# Reshaping a nanobody against a bacterial DUF5615 protein

Our target was a DUF5615 domain-containing protein from bacteria.

Target sequence: MKPRFLLDENVSLNVQTQLKRLGNEIVVLAVGDPDAPSKGTQDPEILLWLEANDFILVTENRRTMPDHLTRHYEEGHFVPGILWIRPRTSLGRIVETLFQLWLSSEHEQFLHRNEFIP

Starting nanobody, numbered sequentially rather than by an antibody scheme: QVQLQESGGGLVQPGGSLRLSCAASGFTFSKYEMSWVRQAPGEGREWVSSIMPIRNKTFYAKSVKGRFTIARDNVKNTLYLLMDSLKSDDTAVYYCAKVVRRVYGPEYSWGQGTQVTVSS

Co-folded model of the target and the binder:
Amino acid sequence: MKPRFLLDENVSLNVQTQLKRLGNEIVVLAVGDPDAPSKGTQDPEILLWLEANDFILVTENRRTMPDHLTRHYEEGHFVPGILWIRPRTSLGRIVETLFQLWLSSEHEQFLHRNEFIP
Amino acid sequence: QVQLQESGGGLVQPGGSLRLSCAASGFTFSKYEMSWVRQAPGEGREWVSSIMPIRNKTFYAKSVKGRFTIARDNVKNTLYLLMDSLKSDDTAVYYCAKVVRRVYGPEYSWGQGTQVTVSS
Repeated sequence: MKPRFLLDENVSLNVQTQLKRLGNEIVVLAVGDPDAPSKGTQDPEILLWLEANDFILVTENRRTMPDHLTRHYEEGHFVPGILWIRPRTSLGRIVETLFQLWLSSEHEQFLHRNEFIP
Repeated sequence: QVQLQESGGGLVQPGGSLRLSCAASGFTFSKYEMSWVRQAPGEGREWVSSIMPIRNKTFYAKSVKGRFTIARDNVKNTLYLLMDSLKSDDTAVYYCAKVVRRVYGPEYSWGQGTQVTVSS
């Protein structure tokens, strides 16, 4: 199965648009989309949604998400994967990195890969 | 202290089957993700399969999916790997691992490993 991405609320919607232009079959949702968590959904609820819906999170949120993730794991939960966007990463670099990961990887490979991008 | 003891390795012909076991102690087995990881000669460790504590959800590497089955027995504190349709590429030391997920990646507690050799 190819990777399935959820873009966190603060990630530019242009990332979603550009990924879909590179590959219409790419499954990429953004917080606020009809089939995704609503805008303003709290971090613990995002994490439960990722687990239940089998999505890899793409996020810039290194302020609050780490503590919530720690508690999520302590409660016996998991996430399919998290990709942390490094500060000052351009939109073009984010899009290219996600596209290369999608081309080269299977979804299940992210189970053990909480990593920084680019 | 975490103790993991693998057993059930051995020499088997291609197409054969094998069952690995991992006896666990020193932690509440049912509360943790458990994994099998293998290491072939001259190679790094390769993730094989994981089983979650919640609903026993299972995950497999592409190379083993459909051939291997991970299972756990929370009464006996034992992790299993049922290996069918073995190939020479499956030759490796197989490690049982307790997995603790951290923000930026997992932490592993490893067993001693058990050798699986597939040759004709």

All structures and binding effects here were computed, so experiments might tell a different story.

## 1. Y104→W

We began in the binder's CDR3 with Y104→W, replacing a tyrosine that lay against the target's W84 and F116. The prediction: no real change in binding.

Tryptophan kept both partners and reached target N114, while contacts elsewhere shifted, including the loss of binder S50's hydrogen bond to target H112. Either ring seemed to suit this aromatic patch. The starting design remained our incumbent, the best so far.

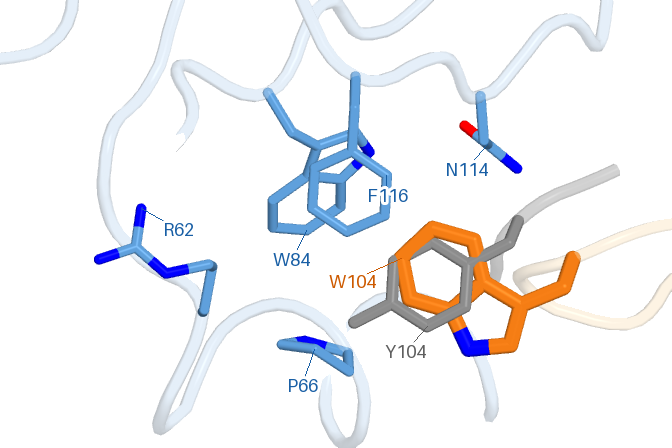
Y104→W beside target W84, N114 and F116, with the old side chain gray, the new one orange and target residues blue. These views use one predicted model apiece and draw its polar contacts as dashes; the description keeps to bonds found in a majority of the models.

## 2. S50→Y and F59→N

Next came S50→Y and F59→N in CDR2. The serine had hydrogen-bonded to target H112, and the phenylalanine had rested on target F78 and L111. In the model, the pair appeared to compromise binding severely.

No reliable bound arrangement emerged. Tyrosine may have crowded H112, or asparagine may have matched the hydrophobic patch poorly, but we could not separate the two.

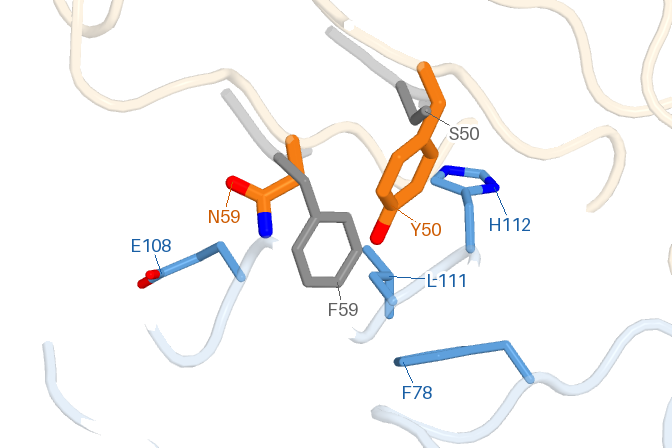
S50→Y and F59→N with target F78, E108, L111 and H112.

## 3. S35→N and P106→V

This round paired S35→N in CDR1 with P106→V in CDR3. The serine had only grazed target H112, whereas the proline had pressed against it. Predicted binding stayed put.

Asparagine still just brushed H112, valine found no steady partner, and binder Y108 lost its hydrogen bond to that histidine. Apparently some contacts around H112 were dispensable.

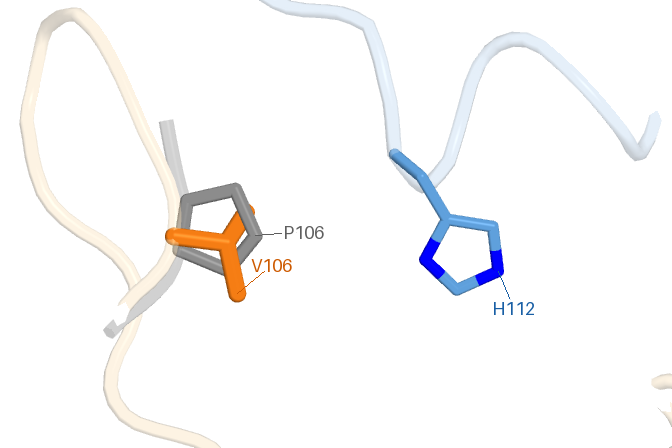
P106→V beside target H112.

## 4. F59→I

Here F59→I exchanged the ring lying on target F78 and L111 for a branched aliphatic side chain. The computed verdict: an equivalent binder.

Isoleucine held both contacts and also touched target E108. That suggested hydrophobic bulk could do this job without an aromatic ring.

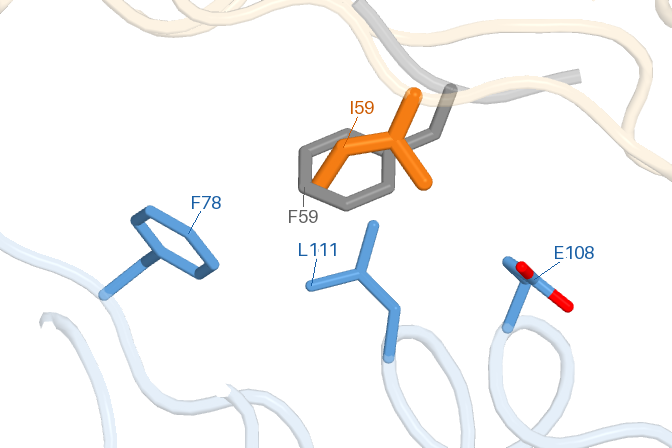
F59→I with target F78, E108 and L111.

## 5. F59→Y and R102→P

Then F59→Y added a hydroxyl to the ring on target F78 and L111, while R102→P removed a CDR3 arginine that had skimmed target Y73 and N114. Together they appeared to weaken modelled binding drastically.

The binder could not be placed with confidence. Burying a hydroxyl can be costly, and proline restricts a loop's backbone, so either replacement might have been responsible.

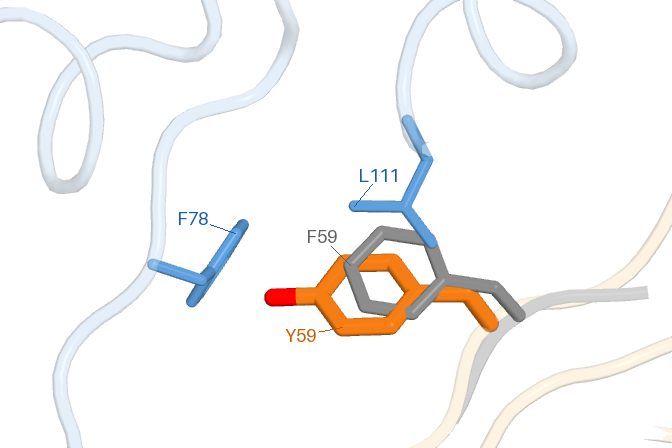
F59→Y beside target F78 and L111.

## 6. S50→N

With S50→N, a somewhat larger polar residue replaced the serine hydrogen-bonded to target H112. Expected binding held level.

Asparagine made no lasting target contact, and binder Y108's bond to H112 disappeared too. As in round 3, individual hydrogen bonds to this histidine seemed to matter little.

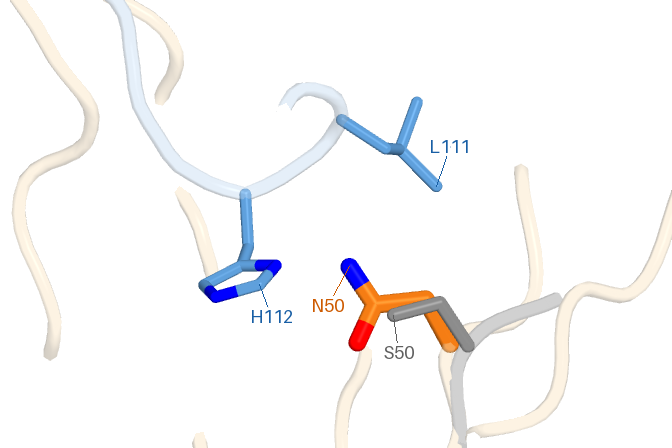
S50→N near target L111 and H112.

## 7. M52→K and F59→G

The replacements M52→K and F59→G changed two CDR2 residues that had both covered target F78 and L111. The prediction: a far worse binder.

There was no trustworthy complex to inspect. Introducing a charge while deleting a neighbouring side chain plausibly stripped this patch of its hydrophobic partners.

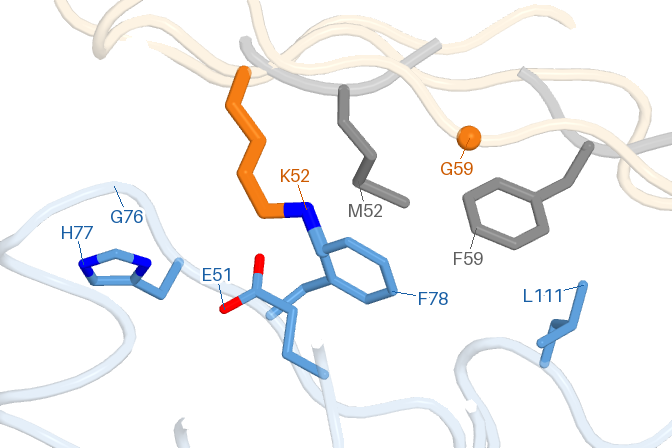
M52→K and F59→G with target residues including F78 and L111.

## 8. R101→L

Back in CDR3, R101→L replaced an arginine that had leaned on target Y73 and L111 and hydrogen-bonded to the L111 backbone. By the calculation, it appeared to be neutral.

Leucine settled against target Y73 and F78, while binder Y108 lost its bond to target H112. New hydrophobic packing may have offset the missing polar contacts.

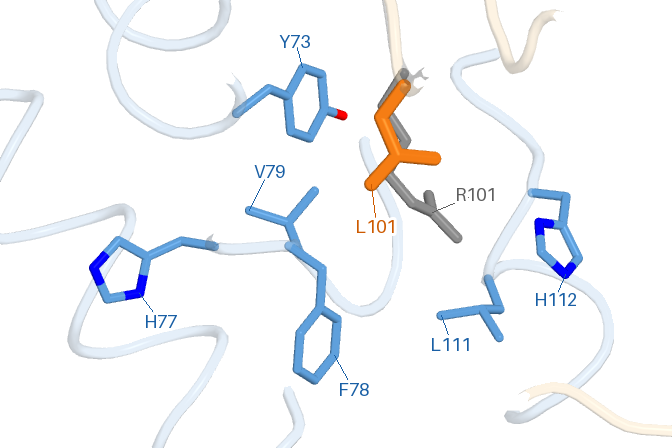
R101→L among target residues including Y73, F78 and L111.

## 9. F59→L

Now F59→L put leucine where phenylalanine had met target F78 and L111. Predicted binding stayed about where it was.

Leucine retained only L111, and binder S50's bond to target H112 was lost. Like isoleucine, it probably supplied enough nonpolar bulk. Our incumbent was still the starting design.

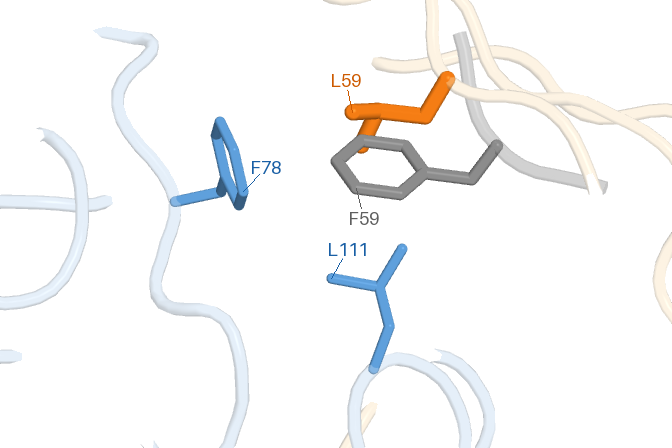
F59→L beside target F78 and L111.

## 10. V103→P

In CDR3, V103→P replaced a valine that had touched target P66 and W84, with its backbone hydrogen-bonded to target N114. The computed result: a better binder.

Proline nestled against target P66 and L69, and its backbone bonded to both W84 and N114. Its ring may have held the loop in a shape suited to those bonds while fitting against the target's helix. We carried P103 forward in the new incumbent.

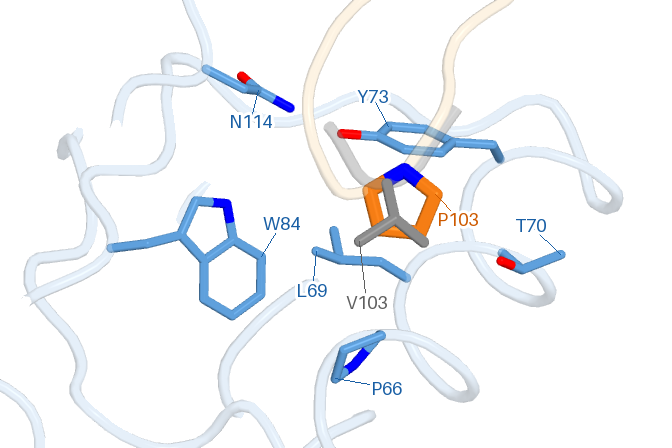
V103→P with target residues including P66, L69, W84 and N114.

## 11. F59→N and R101→W

On that background came F59→N and R101→W. Phenylalanine had covered target F78 and L111, while arginine had contacted target Y73 and L111, bonding to the latter's backbone. The pair appeared to damage predicted binding badly.

The model offered no dependable placement. Asparagine at 59 had also featured in round 2, which made it a suspect, but it was never tested alone, and the bulky tryptophan could have contributed.

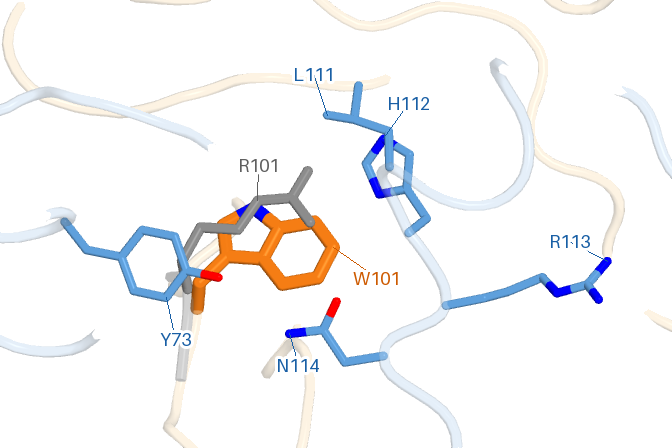
R101→W laid onto the earlier design's pose, near target Y73, L111 and H112.

## 12. R55→K and K57→W

In CDR2, R55→K changed an arginine with no steady target partner, and K57→W changed a lysine lying along target F78. Modelled binding went down sharply.

Again the complex was too uncertain to read. Tryptophan was the more drastic change, adding bulk and removing charge, although that did not establish it as the cause.

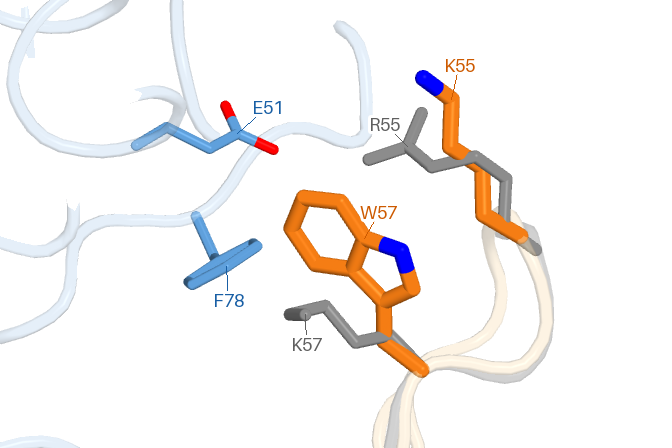
K57→W and R55→K laid onto the earlier design's pose, with target E51 and F78.

## 13. M52→K and F59→M

With M52→K and F59→M, we returned to the residues covering target F78 and L111. The prediction: a worse binder.

Lysine kept only F78, and methionine scarcely reached L111. Elsewhere, binder W47 and K62 lost their packing against target E108 and E106, respectively, and binder S50 lost its bond to target H112, while binder R101 gained one. Thinner hydrophobic coverage was a likely explanation.

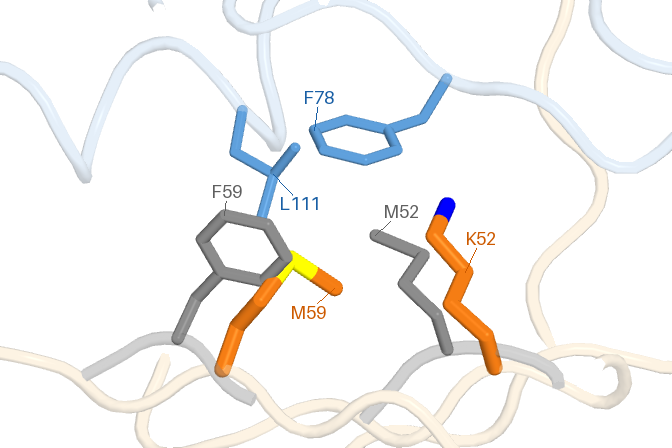
F59→M and M52→K beside target F78 and L111.

## 14. S35→T and R102→K

Next were S35→T and R102→K. The serine had grazed target H112, and the arginine's backbone had bonded to target N114 in this incumbent. In the model, the pair appeared to boost binding.

Both new residues kept those contacts. Around them, target H112 gained a hydrogen bond from binder E33 and lost those from binder W47, S50 and Y108, while binder R101 reached target F78. The benefit seemed indirect, and neither replacement could claim it alone. Both entered the incumbent.

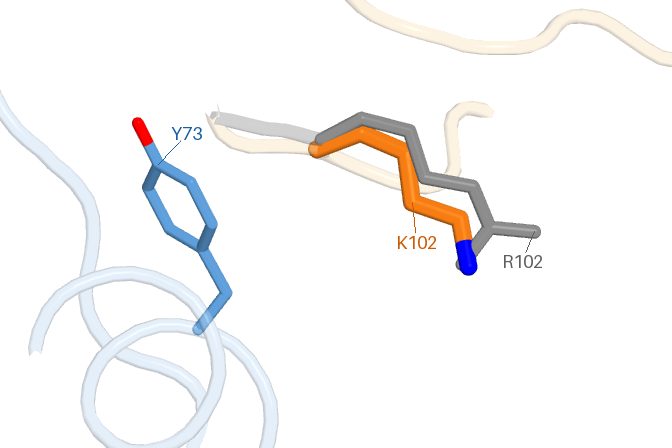
R102→K beside target Y73.

## 15. K102→Y

Then K102→Y replaced the new lysine, whose backbone had bonded to target N114. Predicted binding went down.

Tyrosine lost that bond and merely brushed target Y73 and N114. Target H112 traded its bond with binder E33 for bonds with binder W47, S50 and R101, and lost contact with binder P106. Binder R101 also left target F78. Perhaps the ring displaced the loop. We kept lysine.

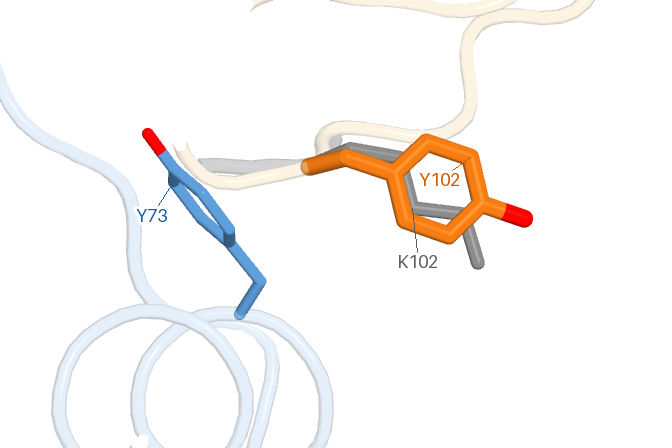
K102→Y beside target Y73.

## 16. R55→N and R101→Y

This round combined R55→N and R101→Y. By now, binder R55 formed a salt bridge with target E51. Binder R101 touched target Y73, F78 and L111 and bonded to the backbones of target V79 and L111. The computed verdict: a much worse binder.

Asparagine had no stable partner, and tyrosine lay against target Y73 and H112. Binder M52, K102 and P103 lost contacts with target L111, N114 and L69, respectively. The missing salt bridge, a shifted CDR3, or both could have explained the drop.

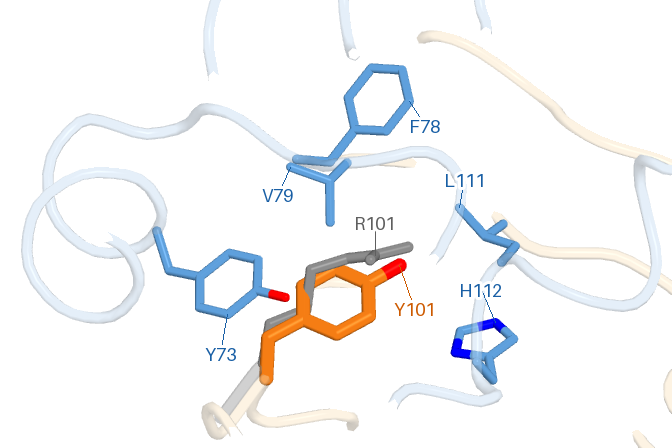
R101→Y among target Y73, F78, V79, L111 and H112.

## 17. K57→L

On its own, K57→L replaced the lysine resting on target F78. It appeared to compromise predicted binding heavily.

Leucine still touched F78, but binder K62, R101 and P103 lost their packing against target E106, F78 and L69, respectively. The local contact did not explain the result, though position 57 may have needed length or positive charge.

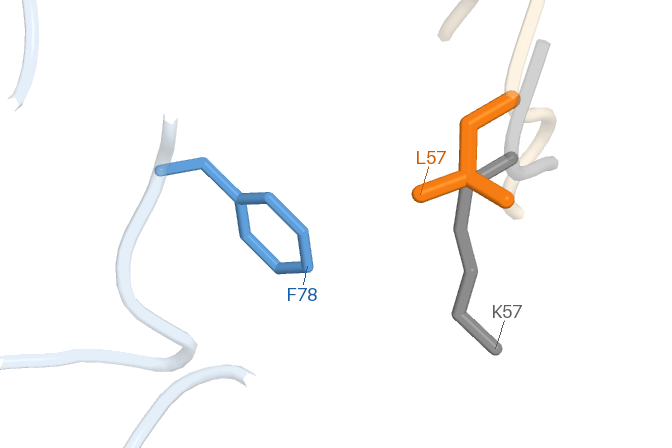
K57→L beside target F78.

## 18. K57→R and R101→H

Here K57→R changed that same lysine on target F78. Alongside it, R101→H removed the arginine touching target Y73, F78 and L111 and bonded to the V79 and L111 backbones. Expected binding went up.

The new arginine kept F78, and histidine touched only Y73. Binder E33 now pressed against target H112, and binder P53 against target G76. Keeping the charge at 57 while shrinking 101 may have improved the overall fit, though their contributions were not separated. Both were carried forward.

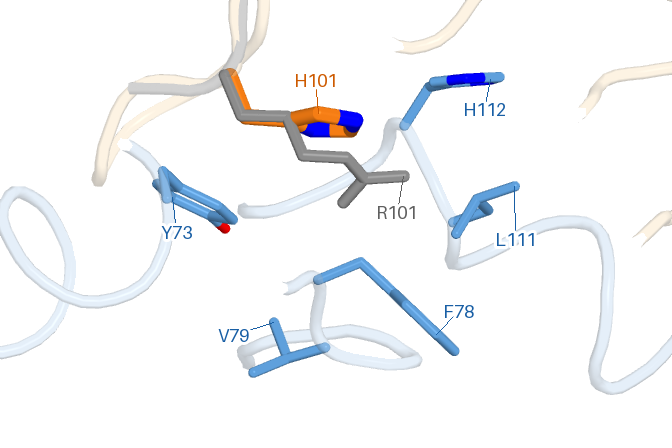
R101→H among target Y73, F78, V79, L111 and H112.

## What this target wanted

The overall best design carried S35→T, K57→R, R101→H, R102→K and V103→P. It was predicted to bind far better than the start, with a confidently modelled interface.

Final sequence: QVQLQESGGGLVQPGGSLRLSCAASGFTFSKYEMTWVRQAPGEGREWVSSIMPIRNRTFYAKSVKGRFTIARDNVKNTLYLLMDSLKSDDTAVYYCAKVVHKPYGPEYSWGQGTQVTVSS

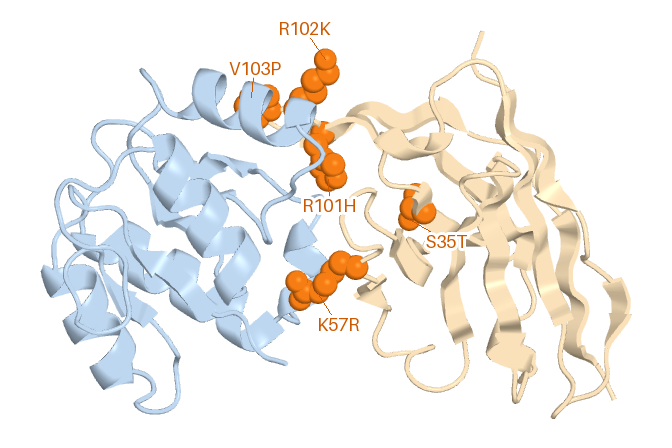
The whole final complex, with the target pale blue, the binder pale orange and side chains that differ from the start as orange spheres.

So what did the predictions favor? In CDR2, they favored hydrophobic residues at 52 and 59 over target F78 and L111: methionine at 52, and phenylalanine, isoleucine or leucine at 59. Beside them, they preferred a long, positive side chain at 57.

In CDR3, they favored proline at 103, against target P66 and L69 and backbone-bonded to target W84 and N114. Either tyrosine or tryptophan at 104 suited target W84 and F116. Histidine at 101 and lysine at 102 each arrived in a favorable pair. Target H112 ended up surrounded by binder E33, W47 and P106, although its hydrogen-bond partners seemed exchangeable.

The clearest things to avoid were leucine at binder position 57 and tyrosine at 102. With less certainty about the cause, the predictions also disfavored pairs that put lysine at 52, glycine or a more polar residue at 59, or a large aromatic at 57 or 101.